Designing a minibinder against a cyanobacterial response regulator receiver protein

Target sequence: MEELLTEKFILIAENNPEGARLIQEALNQNSMPYQILAIANGQELCDFLHRRGQYSDAPRPDLILLDLNLPDKDGKTILTEIKADPQLKRIPIIVFSFSDRAEDILQSYTLQGNCYVLKSWDAQHLFQVIKRIEDFWLKIVTLPIE

Starting binder: DELRRLILELRVRNMVEMLRYRGRNFENSSDEELYEVADGFAIFFENIPFSEEEKEEAKERLREELRER

Here is the predicted structure of the unmutated complex.
């Protein structure tokens, strides 16, 4: 009998449904099962993470993929709120953005973002990036090294 | 330039904090374990164009800070 498996929970904050689908497809190509939730707006994301309203029993994610370009709330404000919360700041946050401006990248890390990924329309690039995120953030950073 | 250097410094700092938030004690980790973490960390430099010298400095700084505690 197989031992109880703890699935990694990955929260995706992405406004574009095709983008969210591509990220989920890339994650599904891996040998490990993941629990994946995609949320398309900033208020619902914040309600989920802070366990407000219908989310009072919501599980904590092991990793957050945060698009800074959400329709209703500035992604940098969301990042700030997450990292100010002692219960949430321990969750790695991978920031996705179309901006390659050094000032925007610096601001993301100043707000305690853990990684900045330049968004691309190229599905192959996205698949490569997601594979690298899995290999490092879900395997090396998340697992006990001992 | 100054912005690139600051980005690199903050990436290292944020990584050290994250690893410690997850309760990983590196004081007794082998050198090989530290190199593996540093090498994985350096893979993400490709989405920000850093020189090889900058990448190696960041990896060494990460290993040093992880070993201190």
């Amino acid at each position: 009998m197989e031992e109880l498996l703890t699935e990694k929970f990955i929260l995706i904050a992405e406004n574009n449904p095709e983008g969210a689908r591509l990220i989920q497809e890339a994650l599904n190509q891996n040998s490990m099962p993941y629990q994946i939730l995609a949320i398309a707006n900033g208020q619902e994301l914040c309600d989920f993470l802070h366990r407000r309203g219908q989310y009072s029993d919501a599980p904590r994610p092991d990793l957050i993929l945060l698009d800074l370009n959400l329709p209703d709330k500035d992604g940098k404000t969301i990042l700030t709120e997450i990292k100010a919360d002692p219960q949430l700041k321990r969750i790695p946050i991978i920031v996705f953005s179309f901006s390659d401006r050094a000032e925007d990248i610096l601001q993301s890390y100043t707000l305690q973002g853990n990684c900045y990924v330049l968004k691309s329309w190229d599905a192959q690039h996205l698949f490569q990036v997601i594979k690298r995120i899995e290999d490092f953030w879900l395997k090396i950073v998340t697992l006990p090294i001992e | 330039d100054e912005l690139r250097r600051l980005i690199l410094e903050l990436r290292v700092r944020n990584m050290v904090e994250m690893l410690r938030y997850r309760g990983r004690n590196f004081e007794n980790s082998s050198d090989e374990e530290l190199y593996e973490v540093a090498d994985g960390f350096a893979i993400f430099f490709e989405n920000i164009p850093f020189s090889e010298e900058e990448k190696e400095e960041a990896k060494e700084r990460l290993r040093e800070e992880l070993r201190e505690r």

All structures and binding outcomes here are computed by a model, not measured.

Step 1. Is the binder variant with L10->N and V37->F worth pursuing? Prediction: Not for binding, which is about unchanged, so the starting design remains the baseline. In the binder's first helix, L10 packs against target Y109 and T110, while the polar asparagine keeps only Y109. In its second helix, V37 grazes target F136 and I140, whereas phenylalanine packs against both and V141. The effects may cancel, or both may be small.

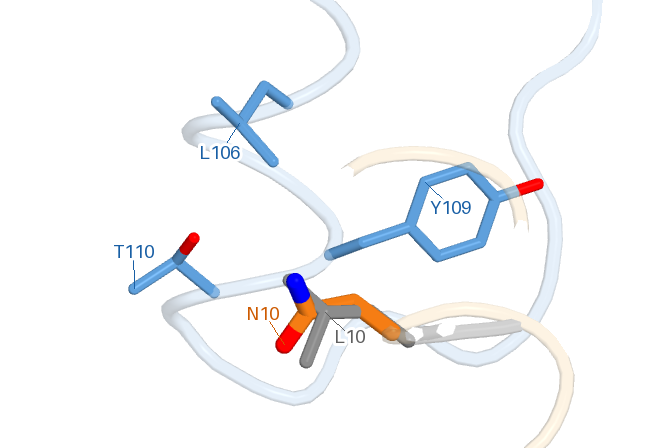
L10->N near target L106, Y109 and T110, with the old side chain gray, the new one orange and target residues blue. In every panel, a dashed line is a polar contact in that particular model; the discussion ignores those that don't recur across predictions.

Step 2. If only gains in binding merit testing, does F44->N qualify? Prediction: It qualifies; binding goes up, and this becomes the baseline. F44, in a binder loop, lies against target C115, R132, I133, F136 and W137, while asparagine makes no lasting contact. Instead, neighboring F45 settles onto target C115 and V117 and forms a backbone hydrogen bond with L118. This rearrangement apparently outweighs the losses, which include binder R11's hydrogen bond to target Y109 and binder E46's salt bridge to target R132.

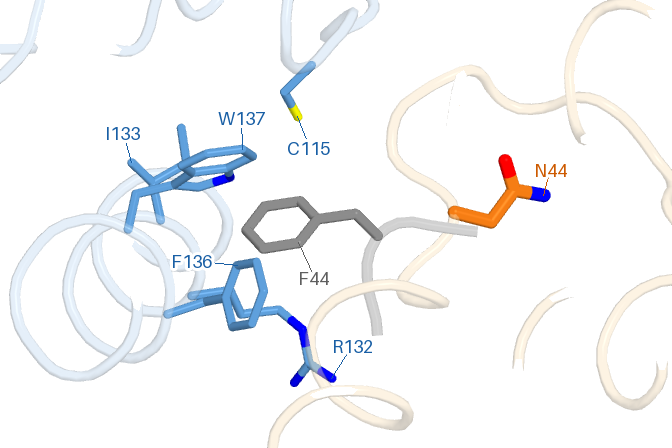
F44->N near target C115, R132, I133, F136 and W137.

Step 3. Are R24->M, V37->I and G40->M together a favorable change? Prediction: No, binding weakens, and the baseline stays. Loop residue 24 trades a hydrogen bond to the target's I140 backbone for packing on V141. In the second helix, I37 only brushes target F136, where valine packed, while M40 reaches target D135, F136 and I140. The added nonpolar contact seems not to repay the losses, though no single swap can be blamed.

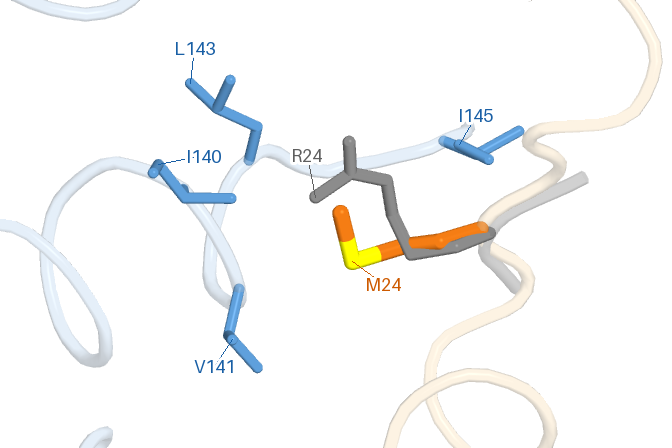
R24->M near target I140, V141, L143 and I145.

Step 4. Is R11->Y worth pursuing? Prediction: No, it binds worse and is set aside. Both side chains pack from the first helix against target Y109. Farther away, binder N47 gains a hydrogen bond to target H125, but binder F45 loses its hold on target C115, V117 and L118. The rigid ring may be unsettling the loop indirectly.

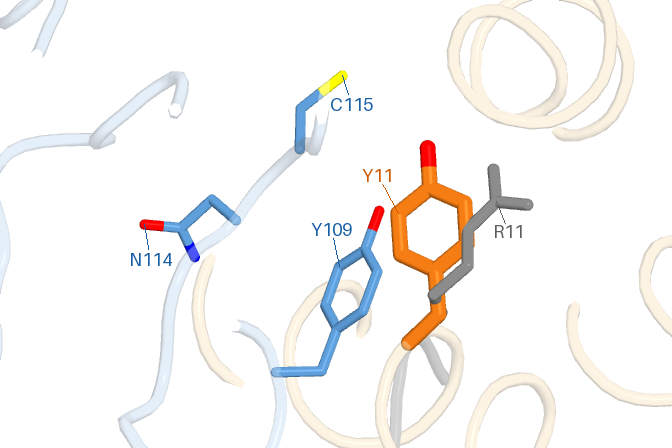
R11->Y near target Y109, N114 and C115.

Step 5. On a budget reserved for better binders, does L3->F with M18->L qualify? Prediction: It does; binding improves, and both swaps enter the baseline. In the first helix, the larger F3 adds target L106 to its contacts with A102 and E103. L18 keeps target R90 and P92 but gives up I91. Binder R22 and E46 gain hydrogen bonds to the backbones of target V141 and Y116, respectively, although binder Y21 loses one to target R90. The gain may reflect better overall seating, and neither swap can claim it alone.

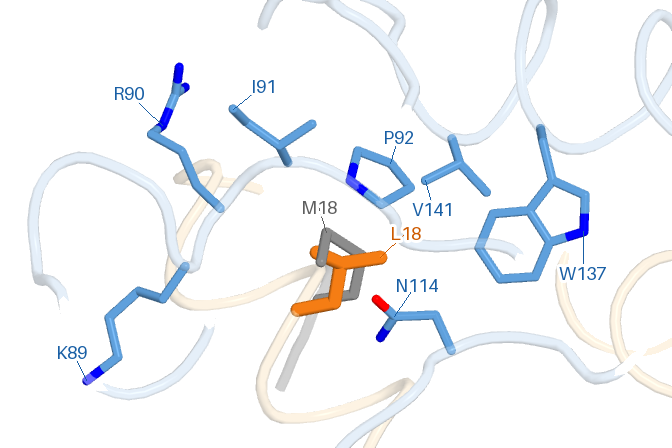
M18->L near target R90, I91 and P92.

Step 6. Could R11->I with I43->W be a favorable change? Prediction: No, it is unfavorable for binding and is dropped. I11 still packs against target Y109. In the loop, tryptophan lies against target R132, which isoleucine only skims, and binder E46 regains its salt bridge there. Yet binder F45 leaves target C115 and V117, suggesting that contact with R132 is a poor substitute.

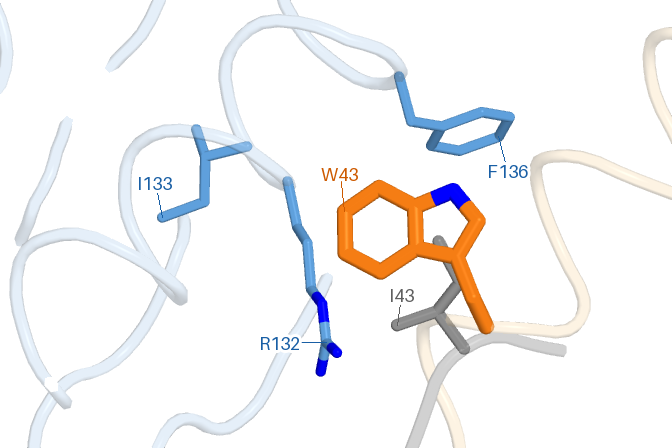
I43->W near target R132, I133 and F136.

Step 7. Is the F45->G variant worth taking further? Prediction: No, it binds less well, so the baseline keeps F45. This loop ring packs against target C115, V117, V129, R132 and I133, and its backbone pairs with L118. Glycine merely grazes target Y116, and binder E46 loses its backbone bond to that residue. Removing the ring probably both empties a largely hydrophobic patch and loosens the loop.

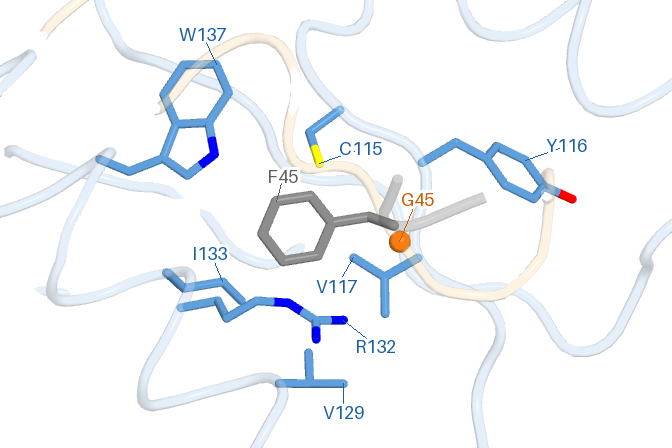
F45->G near target C115, V117, V129, R132 and I133.

Step 8. If binding must improve, do E33->R, V37->I and F41->L make the cut? Prediction: They don't; binding goes down, and none is kept. All sit in the second helix. R33 bonds to the target's I140 backbone, where glutamate had no stable contact, while positions 37 and 41 remain at the fringe of target F136. Losses elsewhere may matter more, including binder R22's hydrogen bond to target V141.

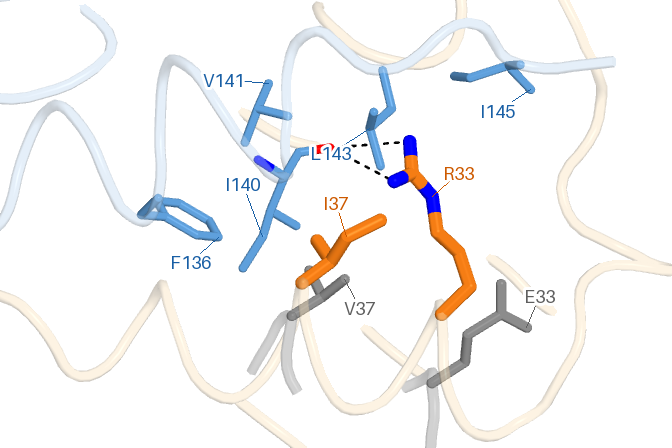
E33->R and V37->I near target F136, I140 and V141.

Step 9. Would E17->R, R22->K and E46->V favor binding? Prediction: No, binding is far worse, and the baseline stands. In the first helix, E17 hardly meets target Q112, but R22 bonds to the backbones of target R90, V141 and T142. Loop residue E46 hydrogen-bonds to target Y109 and Y116. Lysine offers fewer hydrogen-bond donors than arginine, and valine's side chain cannot hydrogen-bond, which may contribute. The variant cannot be placed reliably, so its contacts are unknown.

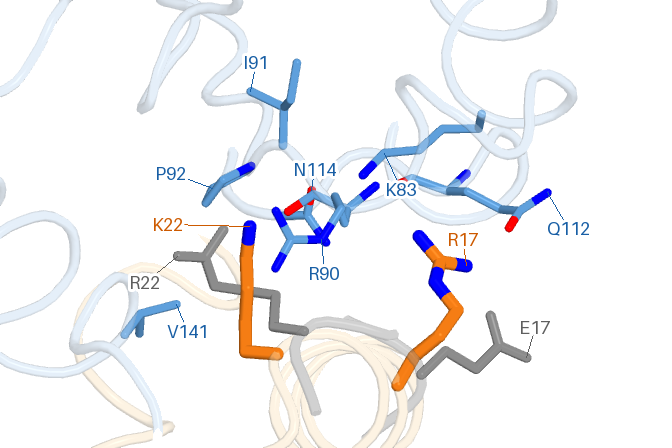
R22->K and E17->R near target R90, Q112 and V141, with the variant laid onto the earlier design's pose.

Step 10. Is the variant with M15->I, G23->K and N47->Q worth pursuing? Prediction: No, it binds much worse and is discarded. I15, in the first helix, keeps methionine's contacts with target F136 and W137, and loop residue K23 finds no steady partner. Position 47 shifts from target L118 to V117, while binder F45 loses C115, V117 and its bond to L118. The longer glutamine may compete with F45, though it is not tried alone.

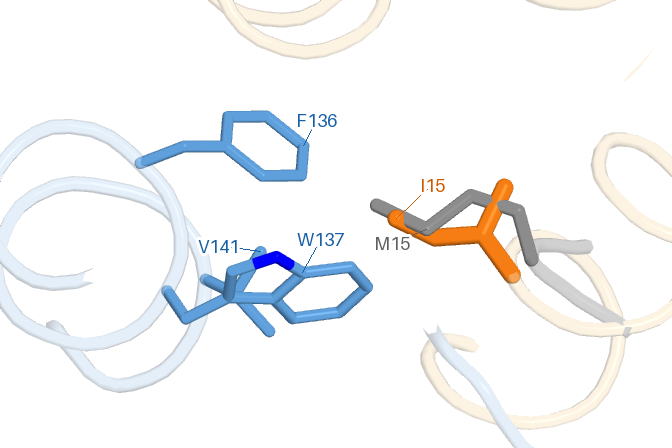
M15->I near target F136, W137 and V141.

Step 11. With room only for improvements, does N47->W with I48->T qualify? Prediction: It doesn't; binding falls sharply, and the baseline is retained. Tryptophan covers target V117, V129 and R132, all partners of binder F45 in the baseline, and F45 again loses its hold. The smaller, polar T48 gives up isoleucine's packing on target I105. The bulky ring plausibly displaces a better-fitting loop anchor.

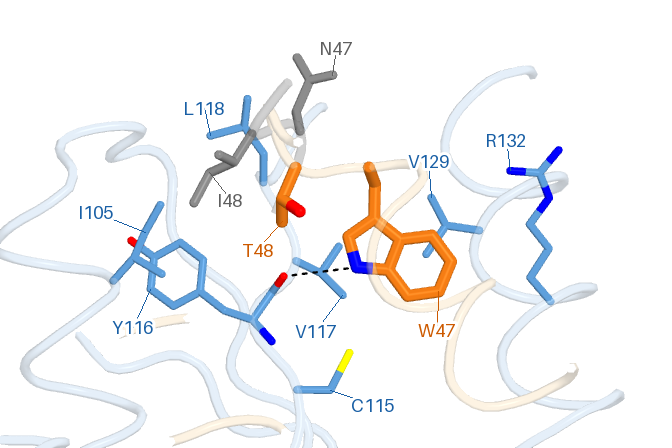
N47->W and I48->T near target I105, V117, V129 and R132.

Step 12. Is R11->I with Y21->W a favorable pairing? Prediction: No, binding declines, and neither is adopted. I11 maintains contact with target Y109. In the first helix, W21 packs against target K89 and R90 as tyrosine does, exchanging a hydrogen bond to K89 for a backbone bond to R90. Binder F45 slips off target C115 and V117, as in step 6, which casts suspicion on the shared R11->I without proving it responsible.

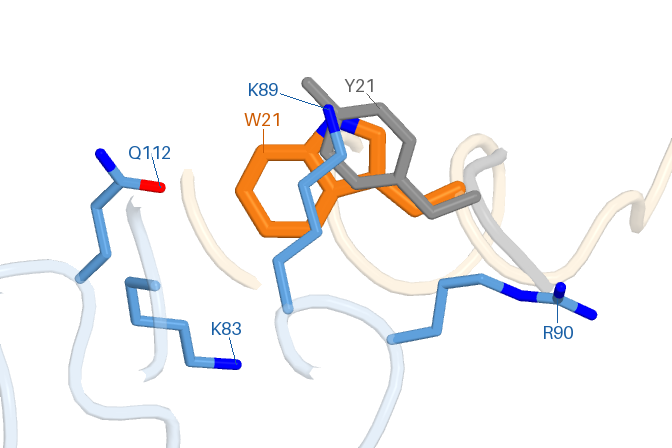
Y21->W near target K89, R90 and Q112.

Step 13. Is L10->M worth pursuing? Prediction: Not for binding; it is essentially unchanged, so L10 stays. Like asparagine in step 1, methionine keeps target Y109 and loses T110. The T110 contact therefore appears to contribute little.

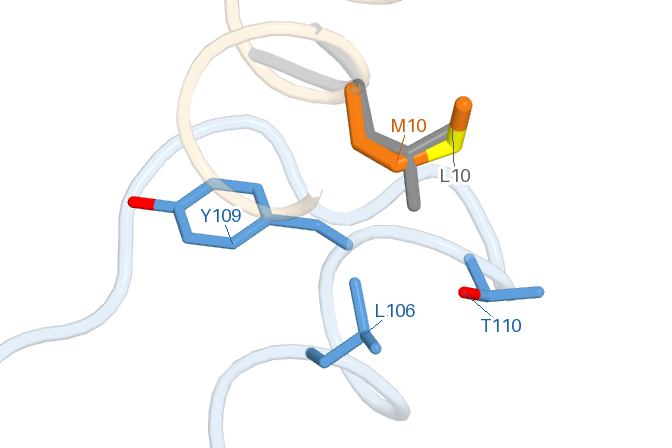
L10->M near target L106, Y109 and T110.

Step 14. If only stronger binders go forward, does L18->Y with L19->K qualify? Prediction: It doesn't; binding drops steeply, and both leucines stay. L18 rests against target R90 and P92, and L19 lightly touches target V141. Tyrosine could crowd the first site and lysine could bring charge to a nonpolar one, but there is no dependable modelled pose to check either idea.

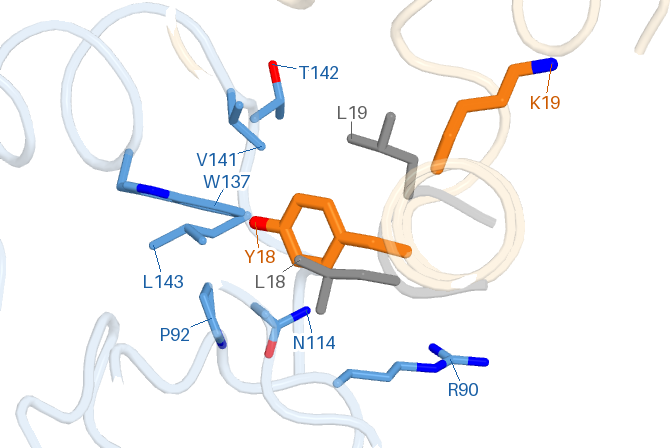
L18->Y and L19->K near target R90, P92, W137 and V141.

Step 15. Could R11->T with L18->F help binding? Prediction: No, the pair is strongly unfavorable and is left behind. T11 still meets target Y109, and F18 adds target I91, N114 and W137 to leucine's partners. However, binder N14 loses target Q112, and binder R22 loses its V141 bond and T142 packing. The ring may push its helix neighbors out of place, although the loss of R11 could also matter.

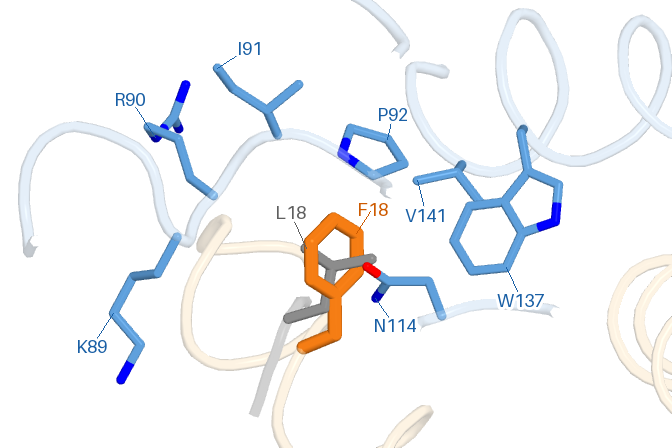
L18->F near target R90, I91, P92, N114 and W137.

Step 16. Does N47->L deserve follow-up? Prediction: No, it binds worse, so N47 remains. Leucine adds target I105 and Y116 to asparagine's contact with L118. Meanwhile binder F45 loses its backbone bond to L118, and binder E46 stops packing on target I105 and Y109. A hydrophobic side chain here seems to gain contact at its neighbors' expense.

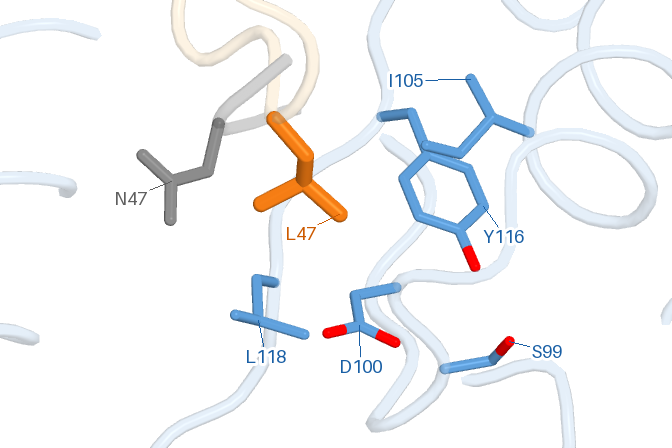
N47->L near target I105, Y116 and L118.

Step 17. Judged on improved binding alone, do F3->L, L18->N and E46->V qualify? Prediction: They don't; binding is far weaker, and the baseline holds. L3 loses target L106, and N18 replaces nonpolar packing with a hydrogen bond to the target's R90 backbone. V46 abandons target I105, Y109 and Y116 for R132. Binder R22 also loses its bonds to target R90 and V141, so the damage probably spans both helix and loop.

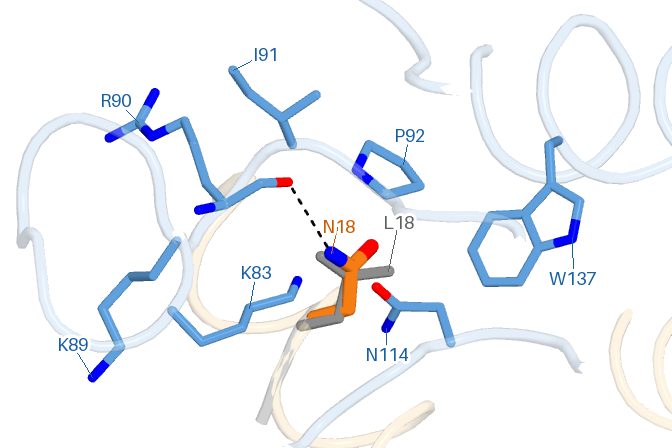
L18->N near target R90, I91 and P92.

Step 18. Is F3->I with M15->Q a favorable change? Prediction: No, binding suffers greatly, and neither swap is kept. I3 retains target A102 and L106 but loses E103, while Q15 still lies against target F136 and W137. These modest contact changes hardly explain the result. One possibility is that a polar amide is costly to bury against those aromatic rings.

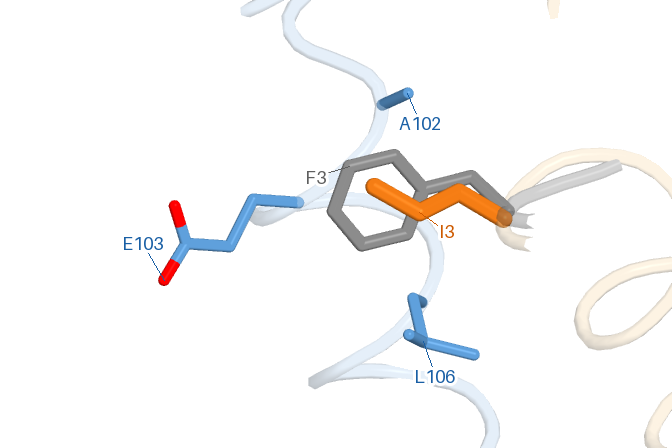
F3->I near target A102, E103 and L106.

Step 19. Is the variant with L19->Y, Y21->A and V37->I worth pursuing? Prediction: Yes, it binds better and becomes the baseline. Y19 packs against target V141, which leucine only brushes, and binder M15 joins it there. A21 gives up a hydrogen bond to target K89 yet still touches K89 and R90, while I37 packs on target F136. Firmer nonpolar contact may outweigh binder F3's loss of target E103 and L106. V37->I also appears in two weaker variants, so its own contribution is unclear.

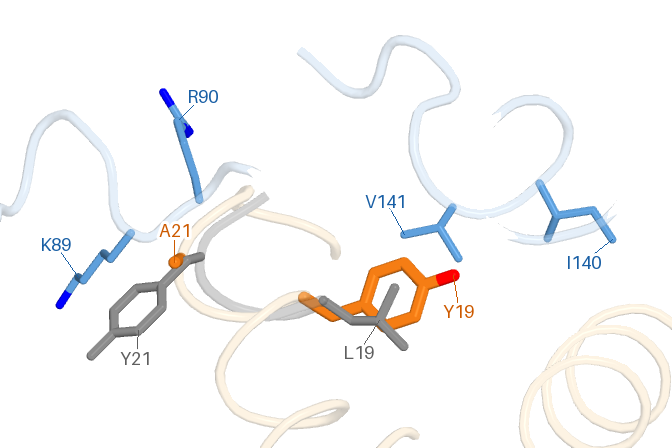
Y21->A and L19->Y near target K89, R90, I140 and V141.

The best design is the one from step 19. It carries L3->F, M18->L, L19->Y, Y21->A, V37->I and F44->N, has a confidently modelled interface, and is predicted to bind far better than the starting binder.

Final binder: DEFRRLILELRVRNMVELYRARGRNFENSSDEELYEIADGFAINFENIPFSEEEKEEAKERLREELRER

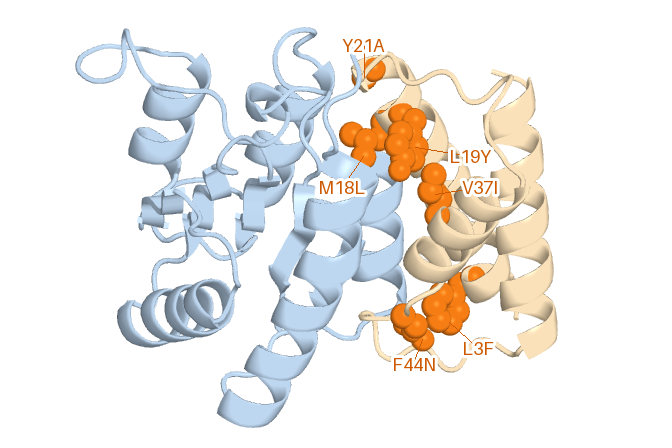
The whole final complex, with the target pale blue, the binder pale orange and side chains that differ from the start as orange spheres.

For this target, the predictions favor a loop anchored by an aromatic ring at binder position 45, lying on target C115, V117, V129 and I133, with its backbone bonded to L118. Asparagines at binder positions 44 and 47 suit that arrangement, with E46 hydrogen-bonded to target Y109 and I48 against target I105.

Along the binder's first helix, they favor nonpolar side chains at 3, 6, 7 and 10 facing target A102 to T110, methionine at 15 against target F136 and W137, and leucine at 18 against target P92. Y19 covers target V141, while binder N14 and R22 bond to the target's backbone. R11 is best retained, since every variant replacing it is predicted to be weaker. Much of this helix pattern rests on combined swaps, and positions 6, 7 and 14 are never varied.

The predictions disfavor removing the binder's F45 ring, placing larger or hydrophobic residues at 47 and, less certainly, putting aromatic or polar residues at 18. Above all, they discourage extra contacts that come at the cost of F45's seat on the target or R22's hydrogen bonds.